# Antibody Fv variants against the flagellar protein FlgN

The target was the flagellar biosynthesis protein FlgN from Idiomarina.

Target sequence: MSATATPVPELLQQLADSLDALAVSQQQELQAIVERQHARVAELAEQKAQQLAEVSELDAALREHPESNLLQDDEQLAAQVADIKQQLAAVKHQSAVNERVVQSTLNSIEQLKQTILSSARKDSLTYNAKGKIR

Starting Fv, numbered sequentially along each chain: VH: QVELVQSGAEVKKPGESLKISCKGSGYTFTDYRIGWVRQAPGKGLEWMGIILLKNGSIRYSPSFQGQVTISADKSISTAYLQWSSLKASDTAMYYCARIVGPRSSYYFDYWGQGTLVTVSS VL: DIALTQPASVSGSPGQSITISCTGTSSDVLDFDSVSWYQQHPGKAPKLMIYEVSKRPSGVSNRFSGSKSGNTASLTISGLQAEDEADYYCSSDEPLIGHIVFGGGTKLTVL

This is the structural model for those sequences.
Amino acid sequence: MSATATPVPELLQQLADSLDALAVSQQQELQAIVERQHARVAELAEQKAQQLAEVSELDAALREHPESNLLQDDEQLAAQVADIKQQLAAVKHQSAVNERVVQSTLNSIEQLKQTILSSARKDSLTYNAKGKIR
Amino acid sequence: QVELVQSGAEVKKPGESLKISCKGSGYTFTDYRIGWVRQAPGKGLEWMGIILLKNGSIRYSPSFQGQVTISADKSISTAYLQWSSLKASDTAMYYCARIVGPRSSYYFDYWGQGTLVTVSS
Amino acid sequence: DIALTQPASVSGSPGQSITISCTGTSSDVLDFDSVSWYQQHPGKAPKLMIYEVSKRPSGVSNRFSGSKSGNTASLTISGLQAEDEADYYCSSDEPLIGHIVFGGGTKLTVL
Repeated sequence: MSATATPVPELLQQLADSLDALAVSQQQELQAIVERQHARVAELAEQKAQQLAEVSELDAALREHPESNLLQDDEQLAAQVADIKQQLAAVKHQSAVNERVVQSTLNSIEQLKQTILSSARKDSLTYNAKGKIR
Repeated sequence: QVELVQSGAEVKKPGESLKISCKGSGYTFTDYRIGWVRQAPGKGLEWMGIILLKNGSIRYSPSFQGQVTISADKSISTAYLQWSSLKASDTAMYYCARIVGPRSSYYFDYWGQGTLVTVSS
Repeated sequence: DIALTQPASVSGSPGQSITISCTGTSSDVLDFDSVSWYQQHPGKAPKLMIYEVSKRPSGVSNRFSGSKSGNTASLTISGLQAEDEADYYCSSDEPLIGHIVFGGGTKLTVL
């Protein structure tokens, strides 16, 4: 930290902005997963990793700030911290949602793969992803 | 080599003040944080607060804000925990510990031996 | 509400392996890269055993290992010995201007 450390209110605003950007990336990721845009998912994963690193750096700057006591002692700044924690909770929830969607998609693909492999071994009949003959 | 030595056990009455100490040696005191941890008899560990020795900034656990005062004297490598008016419920073991960790990965790598505070009438 | 839940007690025989769990709620699960574990013998100060989920400080036996899965961190002790009998605490810090949280502790008994 330099002698001219970034003011606490400015760091809080940057943190809020970084969490907003991460939330946008999560929505784009969800859309890319559903649409099976594999290259886009990989690009967004890298983008999210960078955004998480920025959030971590801002958190560290706040923790080490000479005026970090204001985060508890100043009523207005404490309220901003509470708002930012709600932002983080929303980001964590969306992460769990996106992970569940990925897992559900992979399970459906694995079921179809097993159905095709079973058909190739025993019968030549074709059926849908649930193993039903049409 | 790193050592945190705490002041001796205290027996007090409700309403009395108390200041206990934690002296660090074997490292550059101002390069680290010191945390205070409470352990009531037969109970678990509770984080009370943290002081960043570099700039003197203090953060308290919400449970202890307004209940205790954390301070330090950098010239003698000593951190303090202080009560203005002790209660019987303040009876506990109090530890100081050195806190290490970048960003959001705080952990307590060295601990003082503890100071037993007994508050009874 | 930020809380870390540990079993009150676990037990094992010498030579066995045991695992102690540390579970947060989904809204209370702190960044698992921040999880640390402490051993406390009766009447003694806690000792750091594991930091950043799985890292061992110098001087801690490789019989102690840490891992995570979902919102649960685990401390595994292999080749149990009598001196492993102690209380074990997990800890994590809340991300974003965090508060430090300890689990309730687990008493390990070696039979």

All structures and binding outcomes described here were computed, and none was measured.

## Round 1: VH S57L + VL E94Y

VH S57L + VL E94Y scored below the starting design, which remained the baseline. VH S57 had hydrogen-bonded to the backbone of target H65. VL E94 had formed a salt bridge with target K85 and, through its backbone, a hydrogen bond to R63. The variant could not be placed reliably, and the cost could not be divided between the replacements.

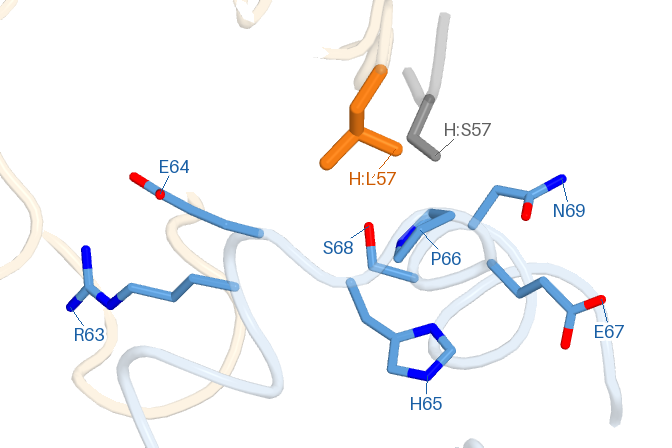
VH S57L near target H65, P66 and S68, with the old side chain gray, the new one orange and target residues blue. The close-ups each come from a single predicted structure, whose polar contacts are dashed; the text follows the consensus of the predictions, so the two can differ.

## Round 2: VL L96R + VL H99W

With VL L96R + VL H99W, the design scored far below the baseline. In CDR-L3, L96 had rested against target L15, D59 and L88, while H99 only grazed target Q72. No dependable binding mode emerged. A charge among leucines was a plausible liability, although the bulky tryptophan may also have contributed.

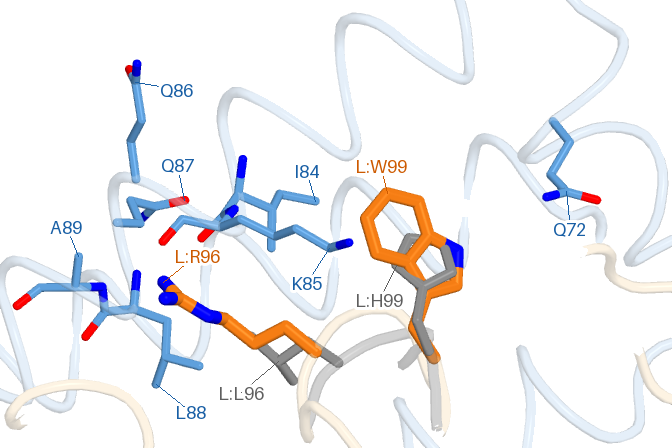
VL L96R + VL H99W overlaid on the baseline pose, with target Q72, I84, K85 and L88.

## Round 3: VH S57D

The single replacement VH S57D scored below the baseline. This CDR-H2 serine had bonded to the backbone of target H65, and the variant's position was uncertain. Aspartate cannot ordinarily donate a side-chain hydrogen bond, nor can the leucine of round 1, so the small hydroxyl probably mattered.

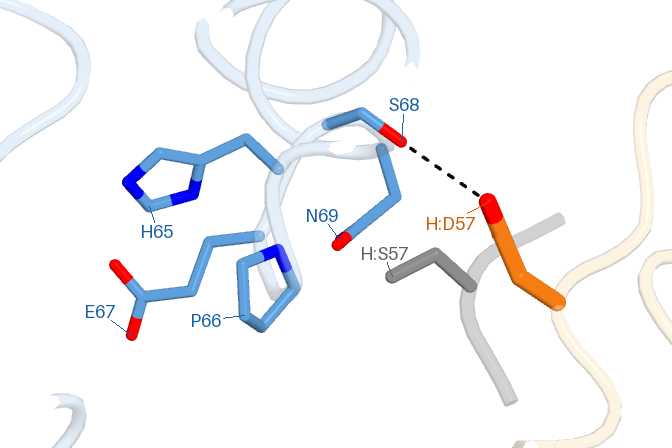
VH S57D beside target residues H65 to N69.

## Round 4: VH S104Q + VL L96H

Combining VH S104Q + VL L96H gave a score far below the baseline. VH S104, in CDR-H3, had made no persistent contact, whereas VL L96 had lain against target L15 and L88. A polar ring at that hydrophobic site was the likelier cause, but the paired change and an unsettled complex left this unproven.

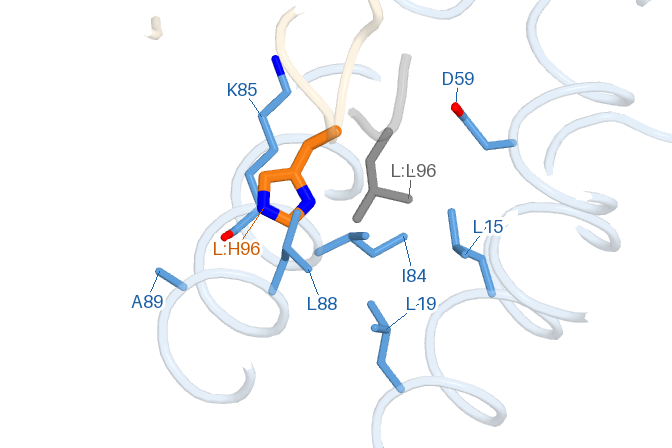
VL L96H overlaid on the baseline pose, among target L15, L19, D59 and L88.

## Round 5: VL D93W

VL D93W scored below the baseline. The CDR-L3 aspartate had formed a salt bridge with target R63, which a large neutral indole could not reproduce. Loss of that pairing was a reasonable explanation, though the tryptophan's own contacts could not be established.

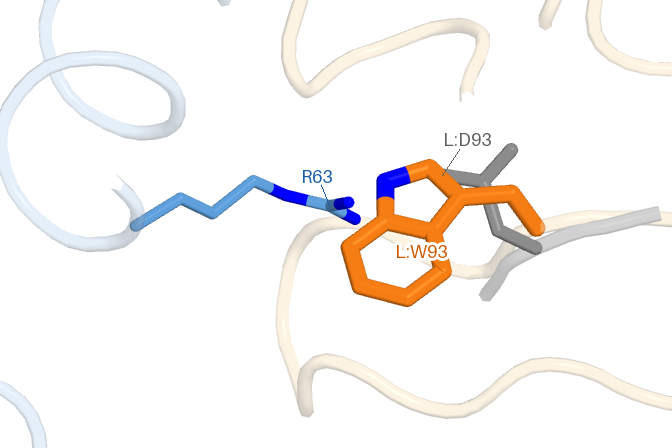
VL D93W overlaid on the baseline pose beside target R63.

## Round 6: VL L96Y

Made alone, VL L96Y scored far below the baseline. Leucine had contacted target L15, D59 and L88, with its backbone bonded to D59; tyrosine yielded no trustworthy arrangement. Together with the arginine and histidine variants, this suggested that the site tolerated larger, more polar side chains poorly.

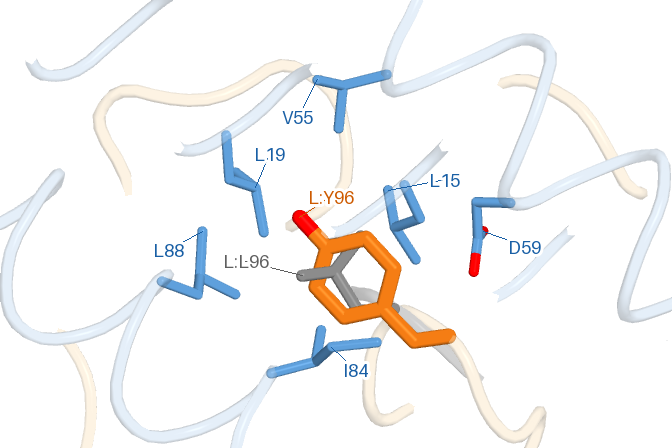
VL L96Y among target L15, L19, V55, D59, I84 and L88.

## Round 7: VH R33E + VL P95F

VH R33E + VL P95F scored far above the baseline, and both replacements were carried forward. VL P95 had touched target L88, while phenylalanine reached L15 and D59 as well. In CDR-H1, R33 had skimmed target R63 and E64, and glutamate made no lasting contact.

The Fv shifted. VL L96 gained target L62 and V81, and VH R59 bonded to the backbone of target R63, while VH S57 and Y60 lost their bonds to target H65 and Q72. Fuller hydrophobic coverage and less positive charge near target R63 could each have helped, but neither replacement was tested alone.

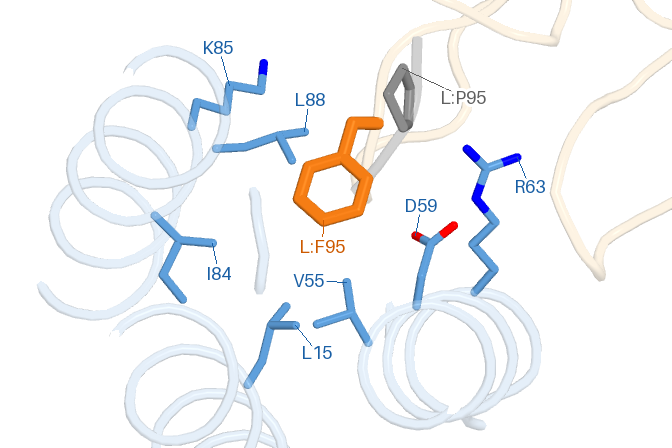
VL P95F with target L15, V55, D59, I84 and L88.

## Round 8: VL G98Q

Against the new baseline, VL G98Q scored far below. Both glycine and glutamine only brushed target R63. Elsewhere, VL H99 lost its hydrogen bond to target Q72, although VH S57, Y60 and R103 gained contacts. The local contacts did not explain the drop; glycine may have permitted a CDR-L3 conformation that glutamine strained.

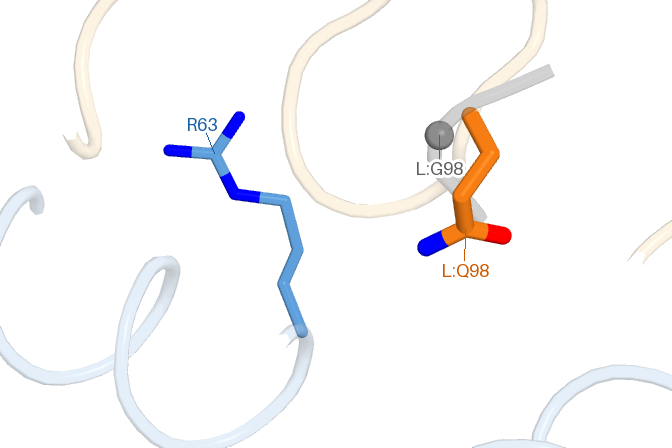
VL G98Q near target R63.

## Round 9: VL F32A

VL F32A scored about level with the baseline and was not retained. The CDR-L1 phenylalanine had made only marginal contact with target K92, and alanine made none consistently. The ring apparently contributed little in this setting.

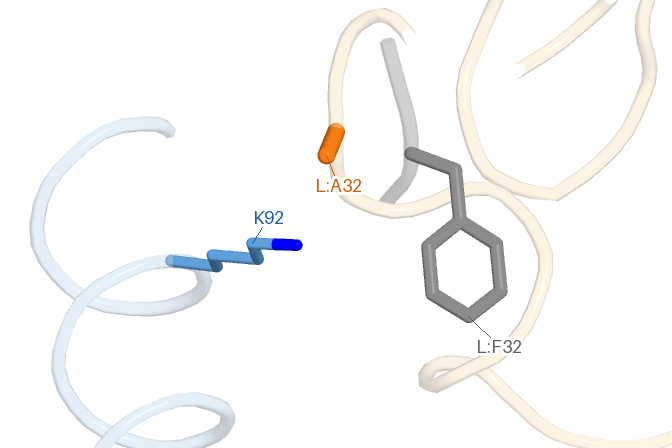
VL F32A near target K92.

## Round 10: VH N55D + VL I97E

The pair VH N55D + VL I97E scored far below the baseline. VH N55 had bonded to the backbone of target E64, and VL I97 had nestled against target L71, Q72 and V81. The variant had no well-defined placement. Either removing an amide donor or putting a carboxylate against nonpolar residues could have been responsible.

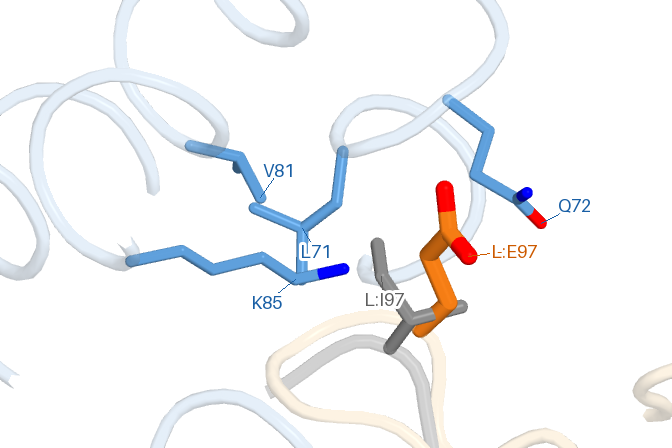
VL I97E overlaid on the baseline pose, with target L71, Q72, V81 and K85.

## Round 11: VL L96V

VL L96V scored above the baseline and took its place. Leucine had contacted target L15, L62, V81 and I84. Valine lay against L71 and V81 and preserved the backbone hydrogen bond to D59. Meanwhile VL F95 reached target I84, VL F32 met target V55, and VL N71 bonded to target K92. Unlike the earlier replacements here, valine was smaller and still nonpolar, and it may have left more room for the neighboring phenylalanine.

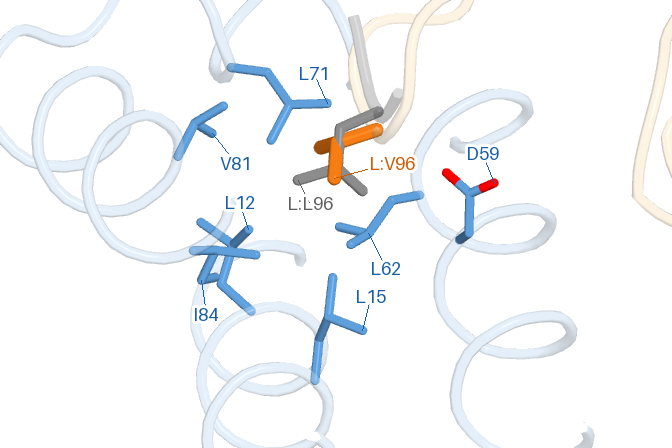
VL L96V among target L15, D59, L62, L71, V81 and I84.

## Round 12: VH P102E

VH P102E brought the score above the baseline and was kept. The CDR-H3 proline had rested on target A60 and E64, whereas glutamate found no regular partner. VH Y106 gained contact with target E64, and the backbone of VL E94 lost its bond to target R63. The benefit was probably indirect, perhaps because removing proline let the loop settle differently.

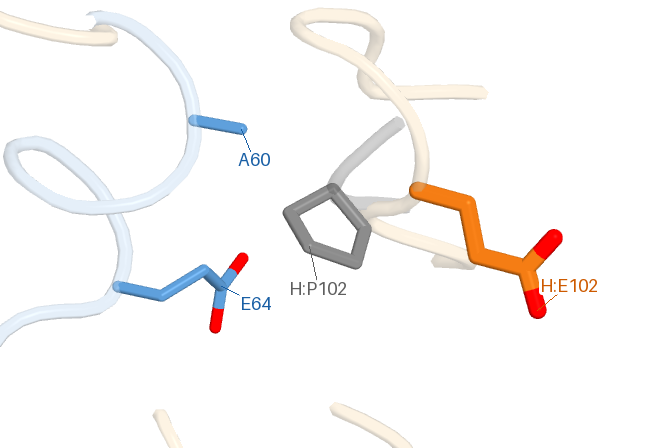
VH P102E near target A60 and E64.

## Round 13: VL H99T

The VL H99T variant scored far below the baseline. Histidine had hydrogen-bonded to target Q72, but the shorter threonine held no stable contact. The Fv moved, bringing VH Y60 and Q65 to target Q72 while VH S57 and R59 lost their bonds to the target backbone. Histidine therefore seemed to help fix the orientation of both chains.

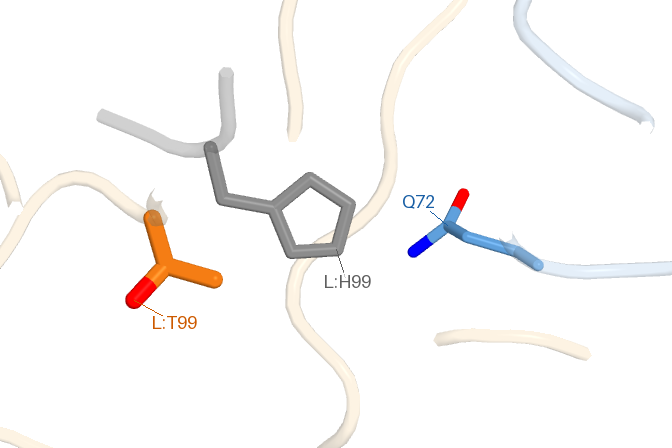
VL H99T beside target Q72.

## Round 14: VL S27Y

With VL S27Y, the score fell far below the baseline. The CDR-L1 serine had contacted target A89 and K92, bonding to K92 through its backbone. Tyrosine extended to K85 and L88 but lost that bond. Although VH gained bonds to target S68 and Q72, VH S104 lost contacts with target S56 and R63, and VH S57 its bond to target P66. The larger ring apparently disturbed the fit across the interface.

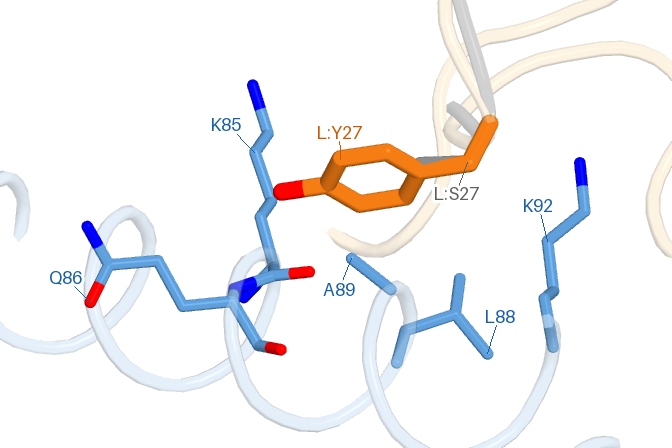
VL S27Y with target K85, L88, A89 and K92.

## Round 15: VH E102H + VH S104G

VH E102H + VH S104G scored far below the baseline. Neither residue at VH 102 engaged the target steadily. VH S104 had hydrogen-bonded to target S56 and lain against S56 and D59; glycine kept only the backbone bond to R63. VH S57, VH Y106 and VL H99 also lost contacts. The missing hydroxyl offered the most direct explanation, but an effect of histidine could not be excluded.

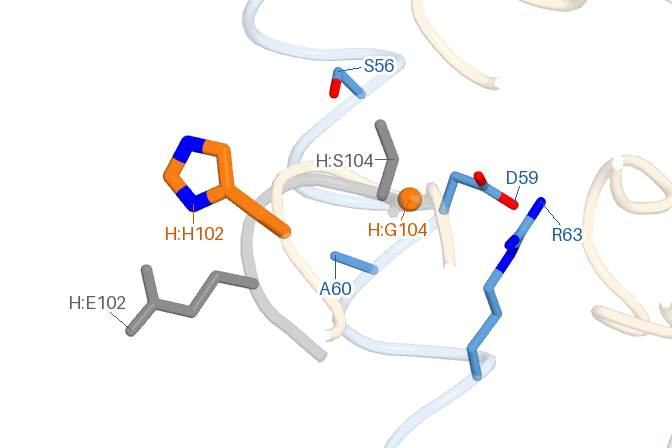
VH E102H + VH S104G near target S56, D59, A60 and R63.

## The final design and what FlgN favored

The best design came from round 12. It carried VH R33E + VH P102E + VL P95F + VL L96V and scored far above the start, with a confidently predicted interface.

Final Fv: VH: QVELVQSGAEVKKPGESLKISCKGSGYTFTDYEIGWVRQAPGKGLEWMGIILLKNGSIRYSPSFQGQVTISADKSISTAYLQWSSLKASDTAMYYCARIVGERSSYYFDYWGQGTLVTVSS VL: DIALTQPASVSGSPGQSITISCTGTSSDVLDFDSVSWYQQHPGKAPKLMIYEVSKRPSGVSNRFSGSKSGNTASLTISGLQAEDEADYYCSSDEFVIGHIVFGGGTKLTVL

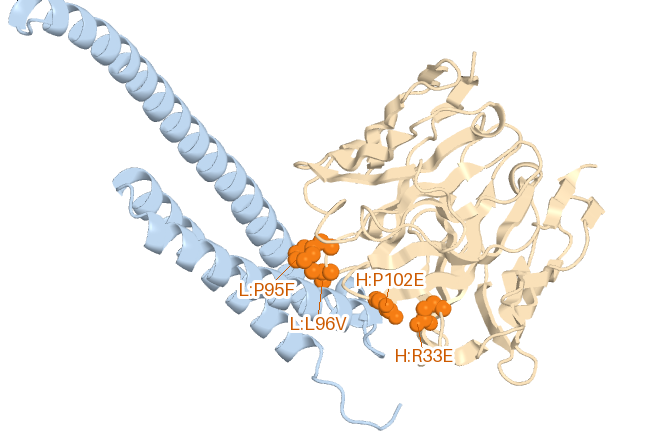
The final complex, with the target pale blue, the binder pale orange and side chains that differ from the start as orange spheres.

The predictions favored a hydrophobic CDR-L3 tip against the target helices. Aromatic VL F95 covered target L15, L19, V55, I84 and L88, while aliphatic VL V96 and I97 met target L71 and V81.

Polar contacts surrounded this core. Acidic VL D93 paired with target R63, VL D28 and E94 with target K85, and VL D31 with target K92. Hydrogen bonds linked VL H99 to target Q72, VH S104 to target S56, and VH N55, S57, R59 and Y106 to the target backbone between R63 and P66.

The predictions also favored keeping VL S27 and G98 small. They disfavored large polar residues at VL 96 and the loss of polar partners at VH 57, VL 93 and VL 99; charge at VL 97 was suspect, though tested only in a pair. Added contact did not by itself improve predicted binding when it displaced the surrounding hydrogen bonds.